Designing a nanobody against a bacterial argininosuccinate lyase

The target was a bacterial protein annotated as argininosuccinate lyase, possibly a single domain of it. Its binding site consisted of a strand and neighbouring loops, where hydrophobic side chains lay among acidic ones.

Target sequence: MKTLISAALVLGALAVHSPAQAEDLEFLLYNDSSSDLVEFNISPASSGDWENDLLEGGYLAPGYEIGVDIADGLTTCIYDIRGIFADGSEAEDFGLNLCDLGEYTFTD

Starting nanobody: QVKLQESGGGLVQPGESLTLSCAVSVRLSDLDIVGWYRQAPGKQREMVASISIGGITEYLDSVKGRFTVSRDNTKNTVKLQMNSLKPEDTAIYYCNAKRKLPGASISYWGQGTQVTVSS

The predicted pose of the binder on its target:
């Protein structure tokens, strides 16, 4: 049901610094679907487990966006993403290169 | 859903003042940093002023002494007092809020309010 769309976007609105060795990874997350995003997980692709919900029990409504800054101290660019929606659907994208990502959009 | 709604923008003359207000749909105590960004046509969005949950403020150098950021936790509002406005301050002003997490942070954005200082 939900589709992940990765787009190169100019992130000129967000001033994010990369560390010299480990990089902070920044993108805008859009919910352009018809359902509330109620859980959002990002984990390094090498990890076997999803990390904590970045929405911390909140939600991202249709038509809204958030900025996401990953600063976990790792040097990898490759992450897995999962969204869980109020209508019970899930969307996952594995092996995503966050070093080049400007934005990420959930769609129906 | 964290919602941010700006108000108070408008057209003013150089040297005049405006107060921007941002209504926040959650308790401000649940947010680690709140503040204001602006974006002029053809320019990157830049931080103008921020205030942390502990009361630490930061300002863009060009607005120091003229702009003051404040928050009211009981009314869930963030304000930007802008004095001695200059044509260079013309921009869309965005309310921003940040929530810090282990290894990550999340930013929330308002829709923006236009401030125009005539030249």
């Amino acid at each position: 049901m939900k589709t992940l769309i990765s787009a190169a976007l100019v992130l000129g609105a967000l001033a994010v610094h990369s560390p010299a060795q480990a990089e902070d990874l920044e993108f805008l997350l859009y919910n352009d679907s018809s359902s509330d995003l109620v859980e959002f997980n990002i984990s390094p692709a090498s990890s076997g487990d999803w990390e904590n919900d970045l929405l911390e029990g909140g939600y991202l409504a249709p038509g809204y966006e958030i900025g996401v800054d990953i600063a976990d101290g790792l040097t990898t660019c490759i992450y897995d993403i999962r969204g869980i929606f109020a209508d019970g659907s899930e969307a996952e994208d594995f092996g995503l290169n966050l070093c080049d990502l400007g934005e990420y959009t959930f769609t129906d | 859903q964290v919602k941010l709604q700006e108000s108070g923008g408008g057209l003013v003359q150089p040297g005049e003042s405006l107060t921007l207000s941002c209504a926040v749909s959650v308790r401000l105590s649940d947010l680690d940093i709140v503040g204001w960004y602006r974006q002029a046509p053809g320019k990157q969005r830049e931080m103008v002023a921020s205030i942390s949950i502990g009361g630490i403020t930061e300002y863009l150098d060009s607005v120091k002494g003229r702009f003051t950021v404040s928050r009211d936790n009981t009314k869930n509002t963030v304000k930007l007092q802008m004095n001695s406005l200059k044509p260079e301050d013309t921009a869309i002003y965005y309310c921003n809020a940040k929530r810090k997490l282990p290894g990550a942070s999340i930013s929330y954005w308002g829709q923006g309010t236009q401030v125009t200082v005539s030249s």

Residues are numbered sequentially along each chain, not by an antibody scheme. Every structure and change in binding described here was predicted by computation, not observed.

The starting binder relied mostly on its third variable loop, CDR3, whose Gly103, Ser105 and Ser107 made backbone hydrogen bonds with target Ala71, Asp69 and Gly67, much as strands pair in a sheet. In the binder's framework, Gln1 and Lys3 rested against target Tyr64. Each round mutated the best design so far, called the baseline, and was compared with it.

Round one put phenylalanine in place of Ser29 in CDR1 and valine in place of Ser105 in CDR3. Ser29 had no lasting contact with the target, while Ser105 paired with the backbone of target Asp69. Computed binding went up, and this design became the baseline. Val105 kept the backbone bond and Phe29 found no steady partner, so the contacts did not explain the gain. Valine's preference for strands may have helped, but neither mutation was tested alone.

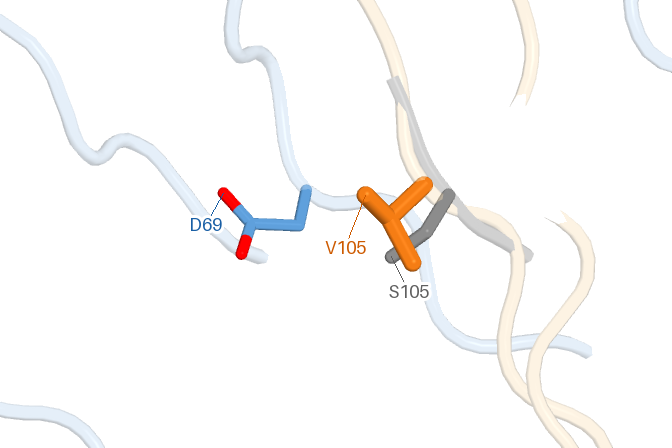
Valine in place of binder Ser105 beside target Asp69, with the old side chain gray, the new one orange and the target blue. Dashes in these pictures mark polar contacts in a single prediction; the text counts only contacts that most of the models share.

Round two tried arginine in place of Leu101 and tryptophan in place of Ile106, both in CDR3. Leu101 had rested on target Leu54 and Glu56, and Ile106 on target Leu54, Ile66 and Val68. The variant ranked far worse and was dropped. It could not be placed reliably on the target, so its contacts were unknown. Tryptophan may have been too bulky for that hydrophobic patch, or arginine too polar a neighbour for target Leu54.

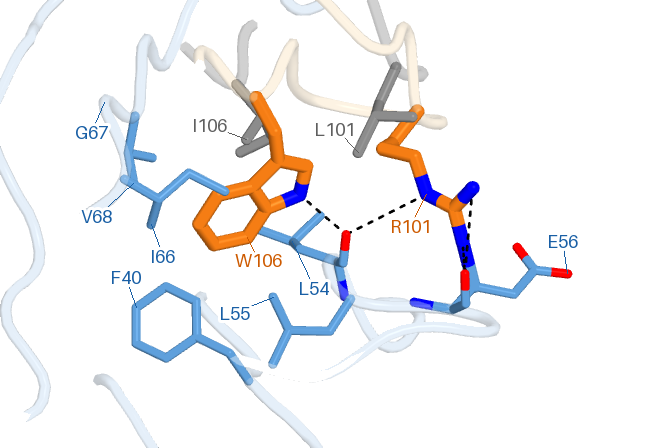
Arginine in place of binder Leu101 and tryptophan in place of Ile106, with target Leu54, Glu56, Ile66 and Val68.

In round three the binder received arginine in place of Val105, the backbone partner of target Asp69, and tyrosine in place of Ile106, which sat on the hydrophobic patch. The calculation strongly disfavored the pair, and the baseline stood. No dependable binding mode emerged. An aromatic ring at position 106 was again a possible culprit, though the arginine could have contributed.

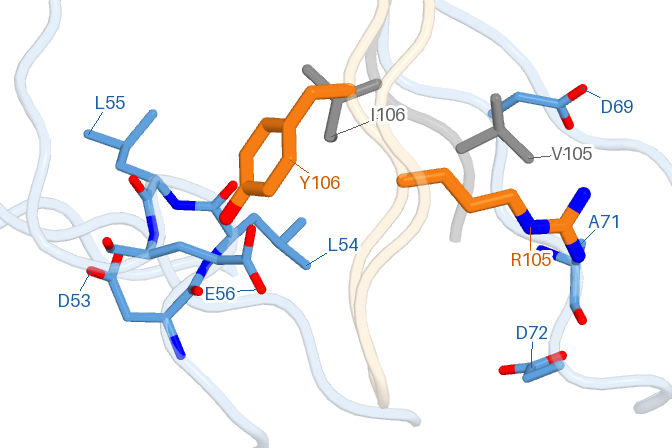
Arginine in place of binder Val105 and tyrosine in place of Ile106, overlaid on the earlier pose near target Leu54 and Asp69.

Round four introduced glycine in place of both Leu101 and Tyr108 in CDR3. The leucine had touched target Leu54 and Glu56, and the tyrosine had lain against target Ile66. Computed binding fell steeply, and neither mutation was kept. The modelled complex was uncertain, but glycine removes side-chain packing and loosens the backbone, and either effect could have undermined the strand pairing.

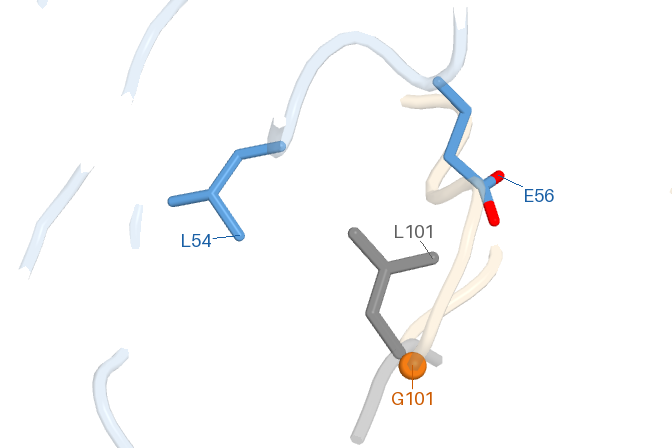
Glycine in place of binder Leu101, overlaid on the earlier pose beside target Leu54 and Glu56.

Round five used lysine in place of Arg99 and alanine in place of Leu101. In CDR3, Arg99 had formed a salt bridge with target Glu56, while Leu101 covered target Leu54 and Glu56. This design ranked worse and was set aside. Lys99 preserved the salt bridge, but Ala101 hardly reached its partners. New contacts from binder Pro102 to target Asn52 and from binder Ala104 to target Leu54 did not make up the difference. Lost packing at position 101 was a likely cause, although lysine's share was unknown.

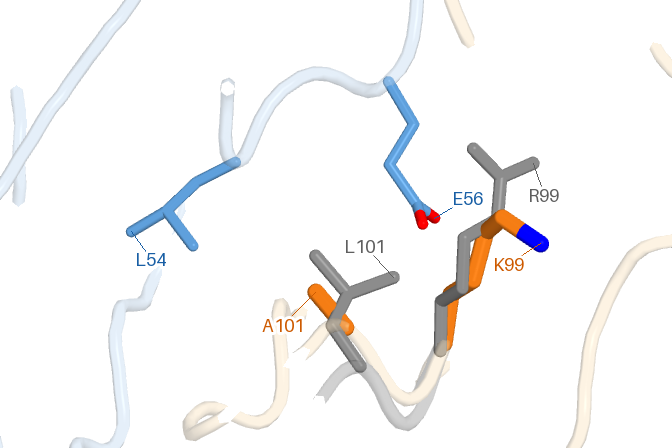
Lysine in place of binder Arg99 and alanine in place of Leu101, with target Leu54 and Glu56.

Round six combined aspartate in place of Ile56, a CDR2 residue without steady target contact, with phenylalanine in place of Leu101, the CDR3 neighbour of target Leu54 and Glu56. The calculation favored the combination, which became the baseline. Phe101 held the same partners, and binder Ala104 settled against target Leu54. A larger hydrophobic face plausibly covered that leucine better, consistent with the losses when position 101 was small or charged. The effect of binder Asp56 could not be separated out.

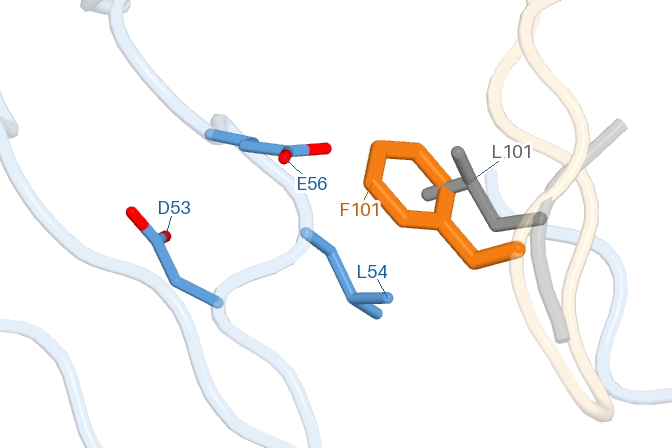
Phenylalanine in place of binder Leu101, with target Asp53, Leu54 and Glu56.

Round seven tested threonine in place of Ile33, a CDR1 residue that had no regular partner on the target. Computed binding was essentially unchanged, so the baseline stayed. Thr33 made no steady contact either, which probably explained the indifference.

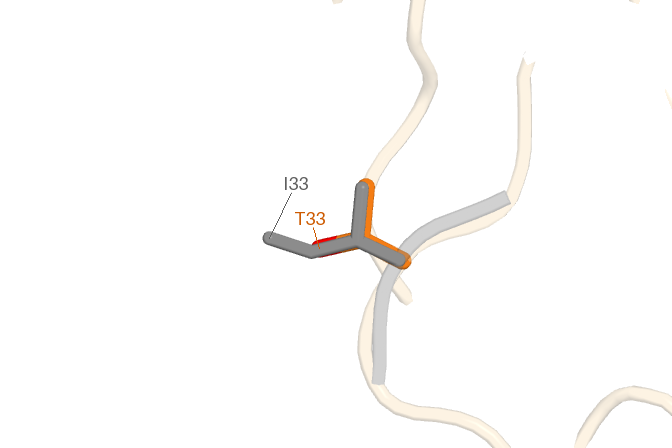
Threonine in place of binder Ile33, with no target residue near enough to draw.

Round eight brought glycine in place of Ser107 and lysine in place of Tyr108 in CDR3. Ser107 had lain against target Gly67 and bonded to its backbone, and Tyr108 had touched target Ile66. The variant was heavily disfavored and was discarded. Its position on the target was unresolved. Glycine may have slackened the paired strand, and lysine may have been a poor substitute for a ring against isoleucine.

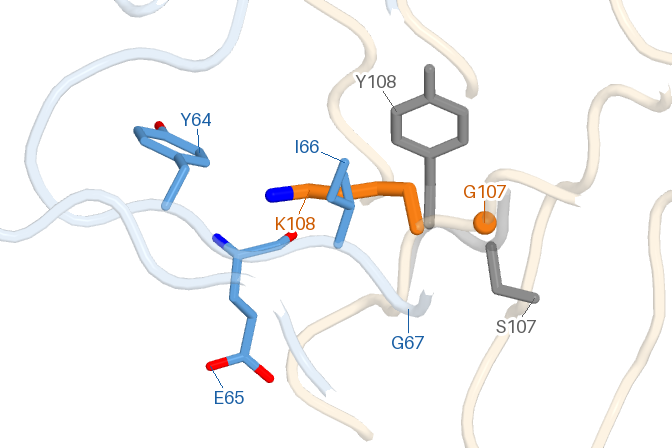
Glycine in place of binder Ser107 and lysine in place of Tyr108, overlaid on the earlier pose near target Tyr64, Ile66 and Gly67.

In round nine, CDR3 took isoleucine in place of Phe101, which touched target Leu54 and Glu56, and tryptophan in place of Ile106, which touched target Leu54, Ile66 and Val68. Computed binding dropped sharply, leaving the baseline as it was. There was no trustworthy complex to inspect. Every variant with an aromatic residue at 106 had now fared badly, each with a different companion mutation, which suggested limited room there without proving it.

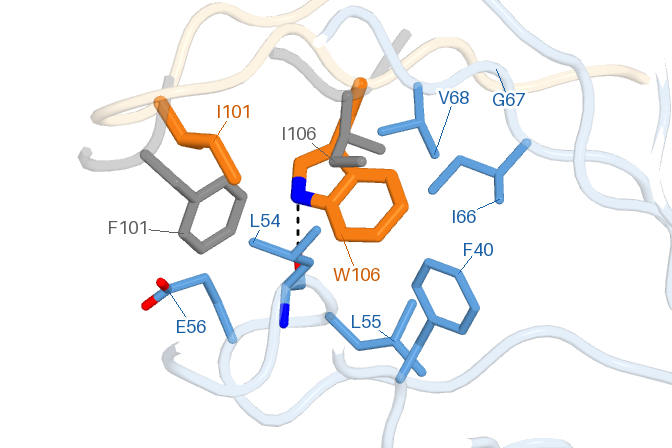
Isoleucine in place of binder Phe101 and tryptophan in place of Ile106, with target Leu54, Glu56, Ile66 and Val68.

Round ten put aspartate in place of Leu28, a CDR1 residue with no lasting target contact. The design ranked better and became the baseline. Asp28 only grazed target Gly57, but its neighbour Phe29 now packed against that glycine. Meanwhile target Glu56 lost its salt bridge with binder Arg99 and its packing with binder Phe101. The gain belonged to this single mutation but was probably indirect, with aspartate encouraging a CDR1 arrangement that brought Phe29 to the target.

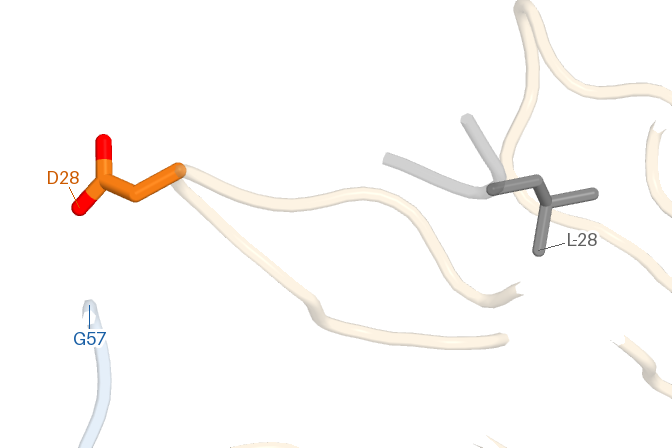
Aspartate in place of binder Leu28 near target Gly57, with the old binder overlaid on the new pose.

Round eleven tried threonine in place of Val105, the CDR3 residue paired with target Asp69. The ranking hardly moved, and valine was retained. Thr105 kept the pairing, although a backbone hydrogen bond that the baseline made between binder Gly103 and target Asp72 was lost. Both side chains are beta-branched and suit strands, which may have made them interchangeable.

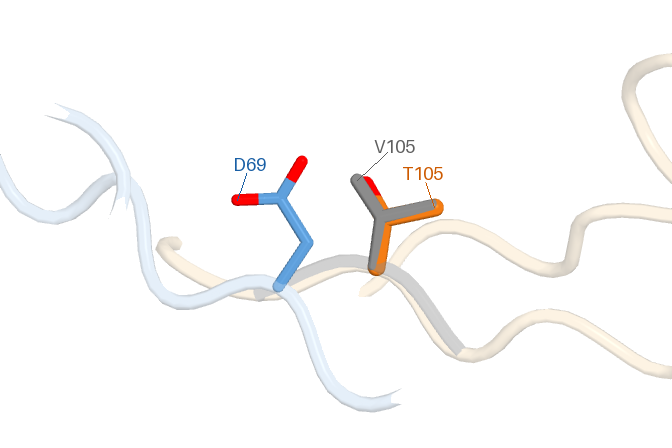
Threonine in place of binder Val105, with target Asp69.

Round twelve paired isoleucine in place of Leu31 in CDR1 with leucine in place of Lys100 in CDR3. Neither original residue had engaged the target steadily. The calculation showed no real preference, and the baseline held. The replacements were equally uninvolved, suggesting that even a CDR3 position could vary if it had no partner.

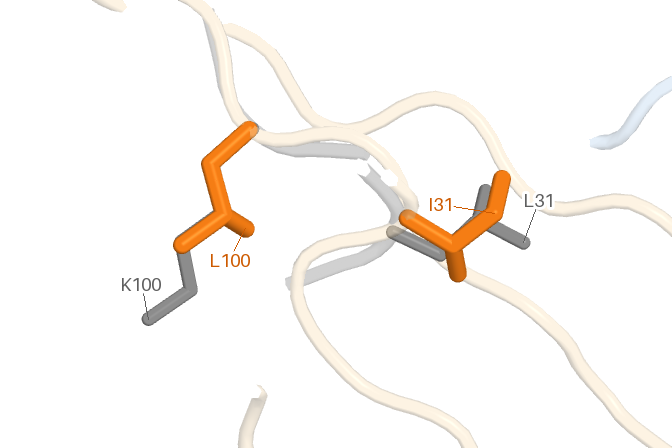
Isoleucine in place of binder Leu31 and leucine in place of Lys100, with no target residue near enough to draw.

Round thirteen placed tyrosine in place of Asp28, the CDR1 residue that brushed target Gly57. Computed binding went down, so aspartate stayed. Tyr28 made no steady contact, and binder Phe29 came away from target Gly57. That packing was absent with both leucine and tyrosine at 28, supporting the idea that aspartate helped by positioning its neighbour.

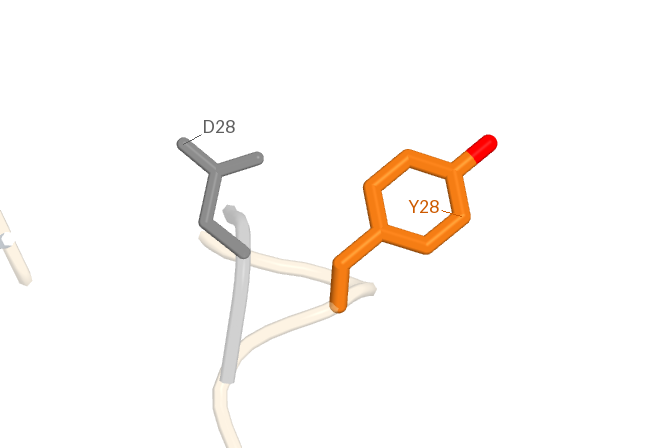
Tyrosine in place of binder Asp28, with the old binder overlaid on the new pose and no target residue near enough to draw.

Round fourteen combined methionine in place of Val34, a CDR1 residue without a target partner, with threonine in place of Val105, which paired with target Asp69. The variant ranked about level with the baseline and was not adopted. Met34 gained no steady contact, Thr105 kept its pairing, and binder Gly103 again lost its bond to target Asp72. That bond apparently counted for little.

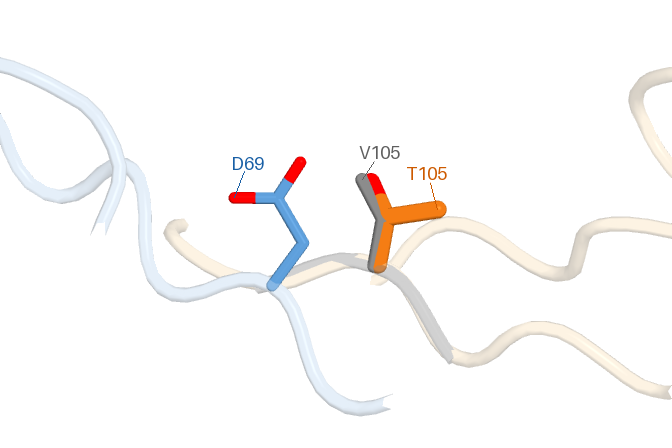
Threonine in place of binder Val105, beside target Asp69.

Round fifteen tested aspartate in place of binder Gly54, which lay in CDR2 without steady target contact. Computed binding stayed about the same, and glycine was retained. The aspartate also found no partner, so its charge probably lay too far from the site to matter.

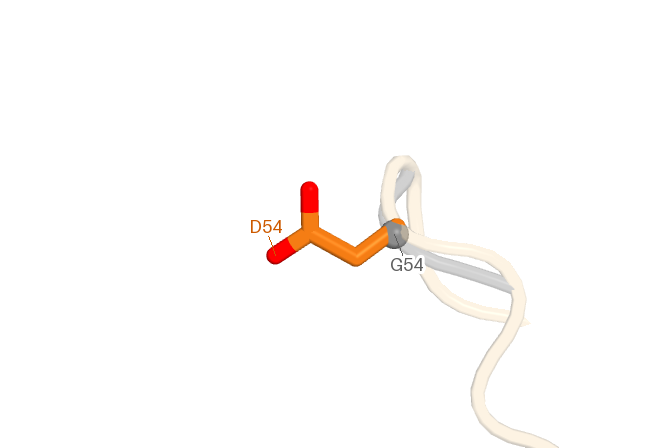
Aspartate in place of binder Gly54, with no target residue near enough to draw.

Round sixteen joined aspartate in place of binder Gly54, which had no partner, with threonine in place of Val105, opposite target Asp69. The pair was neither favored nor disfavored, and the baseline remained. Binder Asp54 stayed unengaged, Thr105 held its backbone bond, and the bond from Gly103 to target Asp72 was lost. Mutations that were neutral separately appeared neutral together.

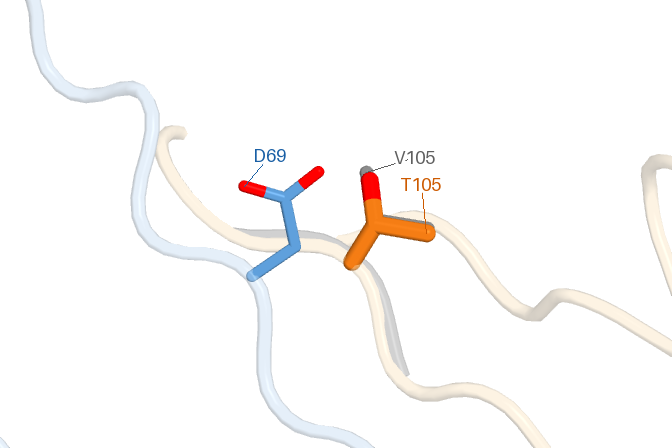
Threonine in place of binder Val105, shown with target Asp69.

The best design overall came from round ten and ranked far better than the start. It carried forward Asp28, Phe29, Asp56, Phe101 and Val105, and its interface was predicted with confidence.

Final nanobody: QVKLQESGGGLVQPGESLTLSCAVSVRDFDLDIVGWYRQAPGKQREMVASISIGGDTEYLDSVKGRFTVSRDNTKNTVKLQMNSLKPEDTAIYYCNAKRKFPGAVISYWGQGTQVTVSS

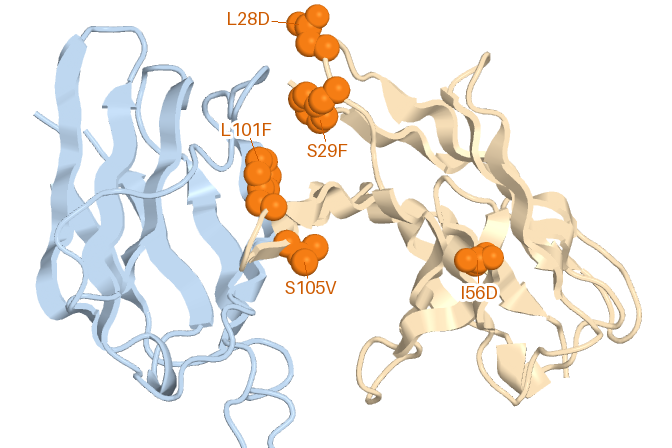
The whole final complex, with the target pale blue, the binder pale orange and side chains that differ from the start as orange spheres.

Against this target, the predictions favored a CDR3 that paired like a strand, with binder Gly103 bonding to the backbone of target Ala71 and Asp72, Val105 to target Asp69, and Ser107 to target Gly67. Valine and threonine served about equally at 105. Hydrophobic side chains accompanied the pairing: binder Ile106 on target Leu54, Ile66 and Val68, binder Phe101 and Ala104 on target Leu54, and binder Tyr108 on target Ile66.

Around that core, the calculation preferred aspartate at binder position 28, with Phe29 against target Gly57. Binder Gln1 and Lys3 stayed on target Tyr64 but were never varied, and binder Arg99 ended up bonded to the backbone of target Glu56, so its salt bridge appeared dispensable. The binder changes to avoid, mostly inferred from paired mutations, were an aromatic ring at 106, a small or charged residue at 101, glycine at 107, glycine or lysine at 108, and leucine or tyrosine at 28.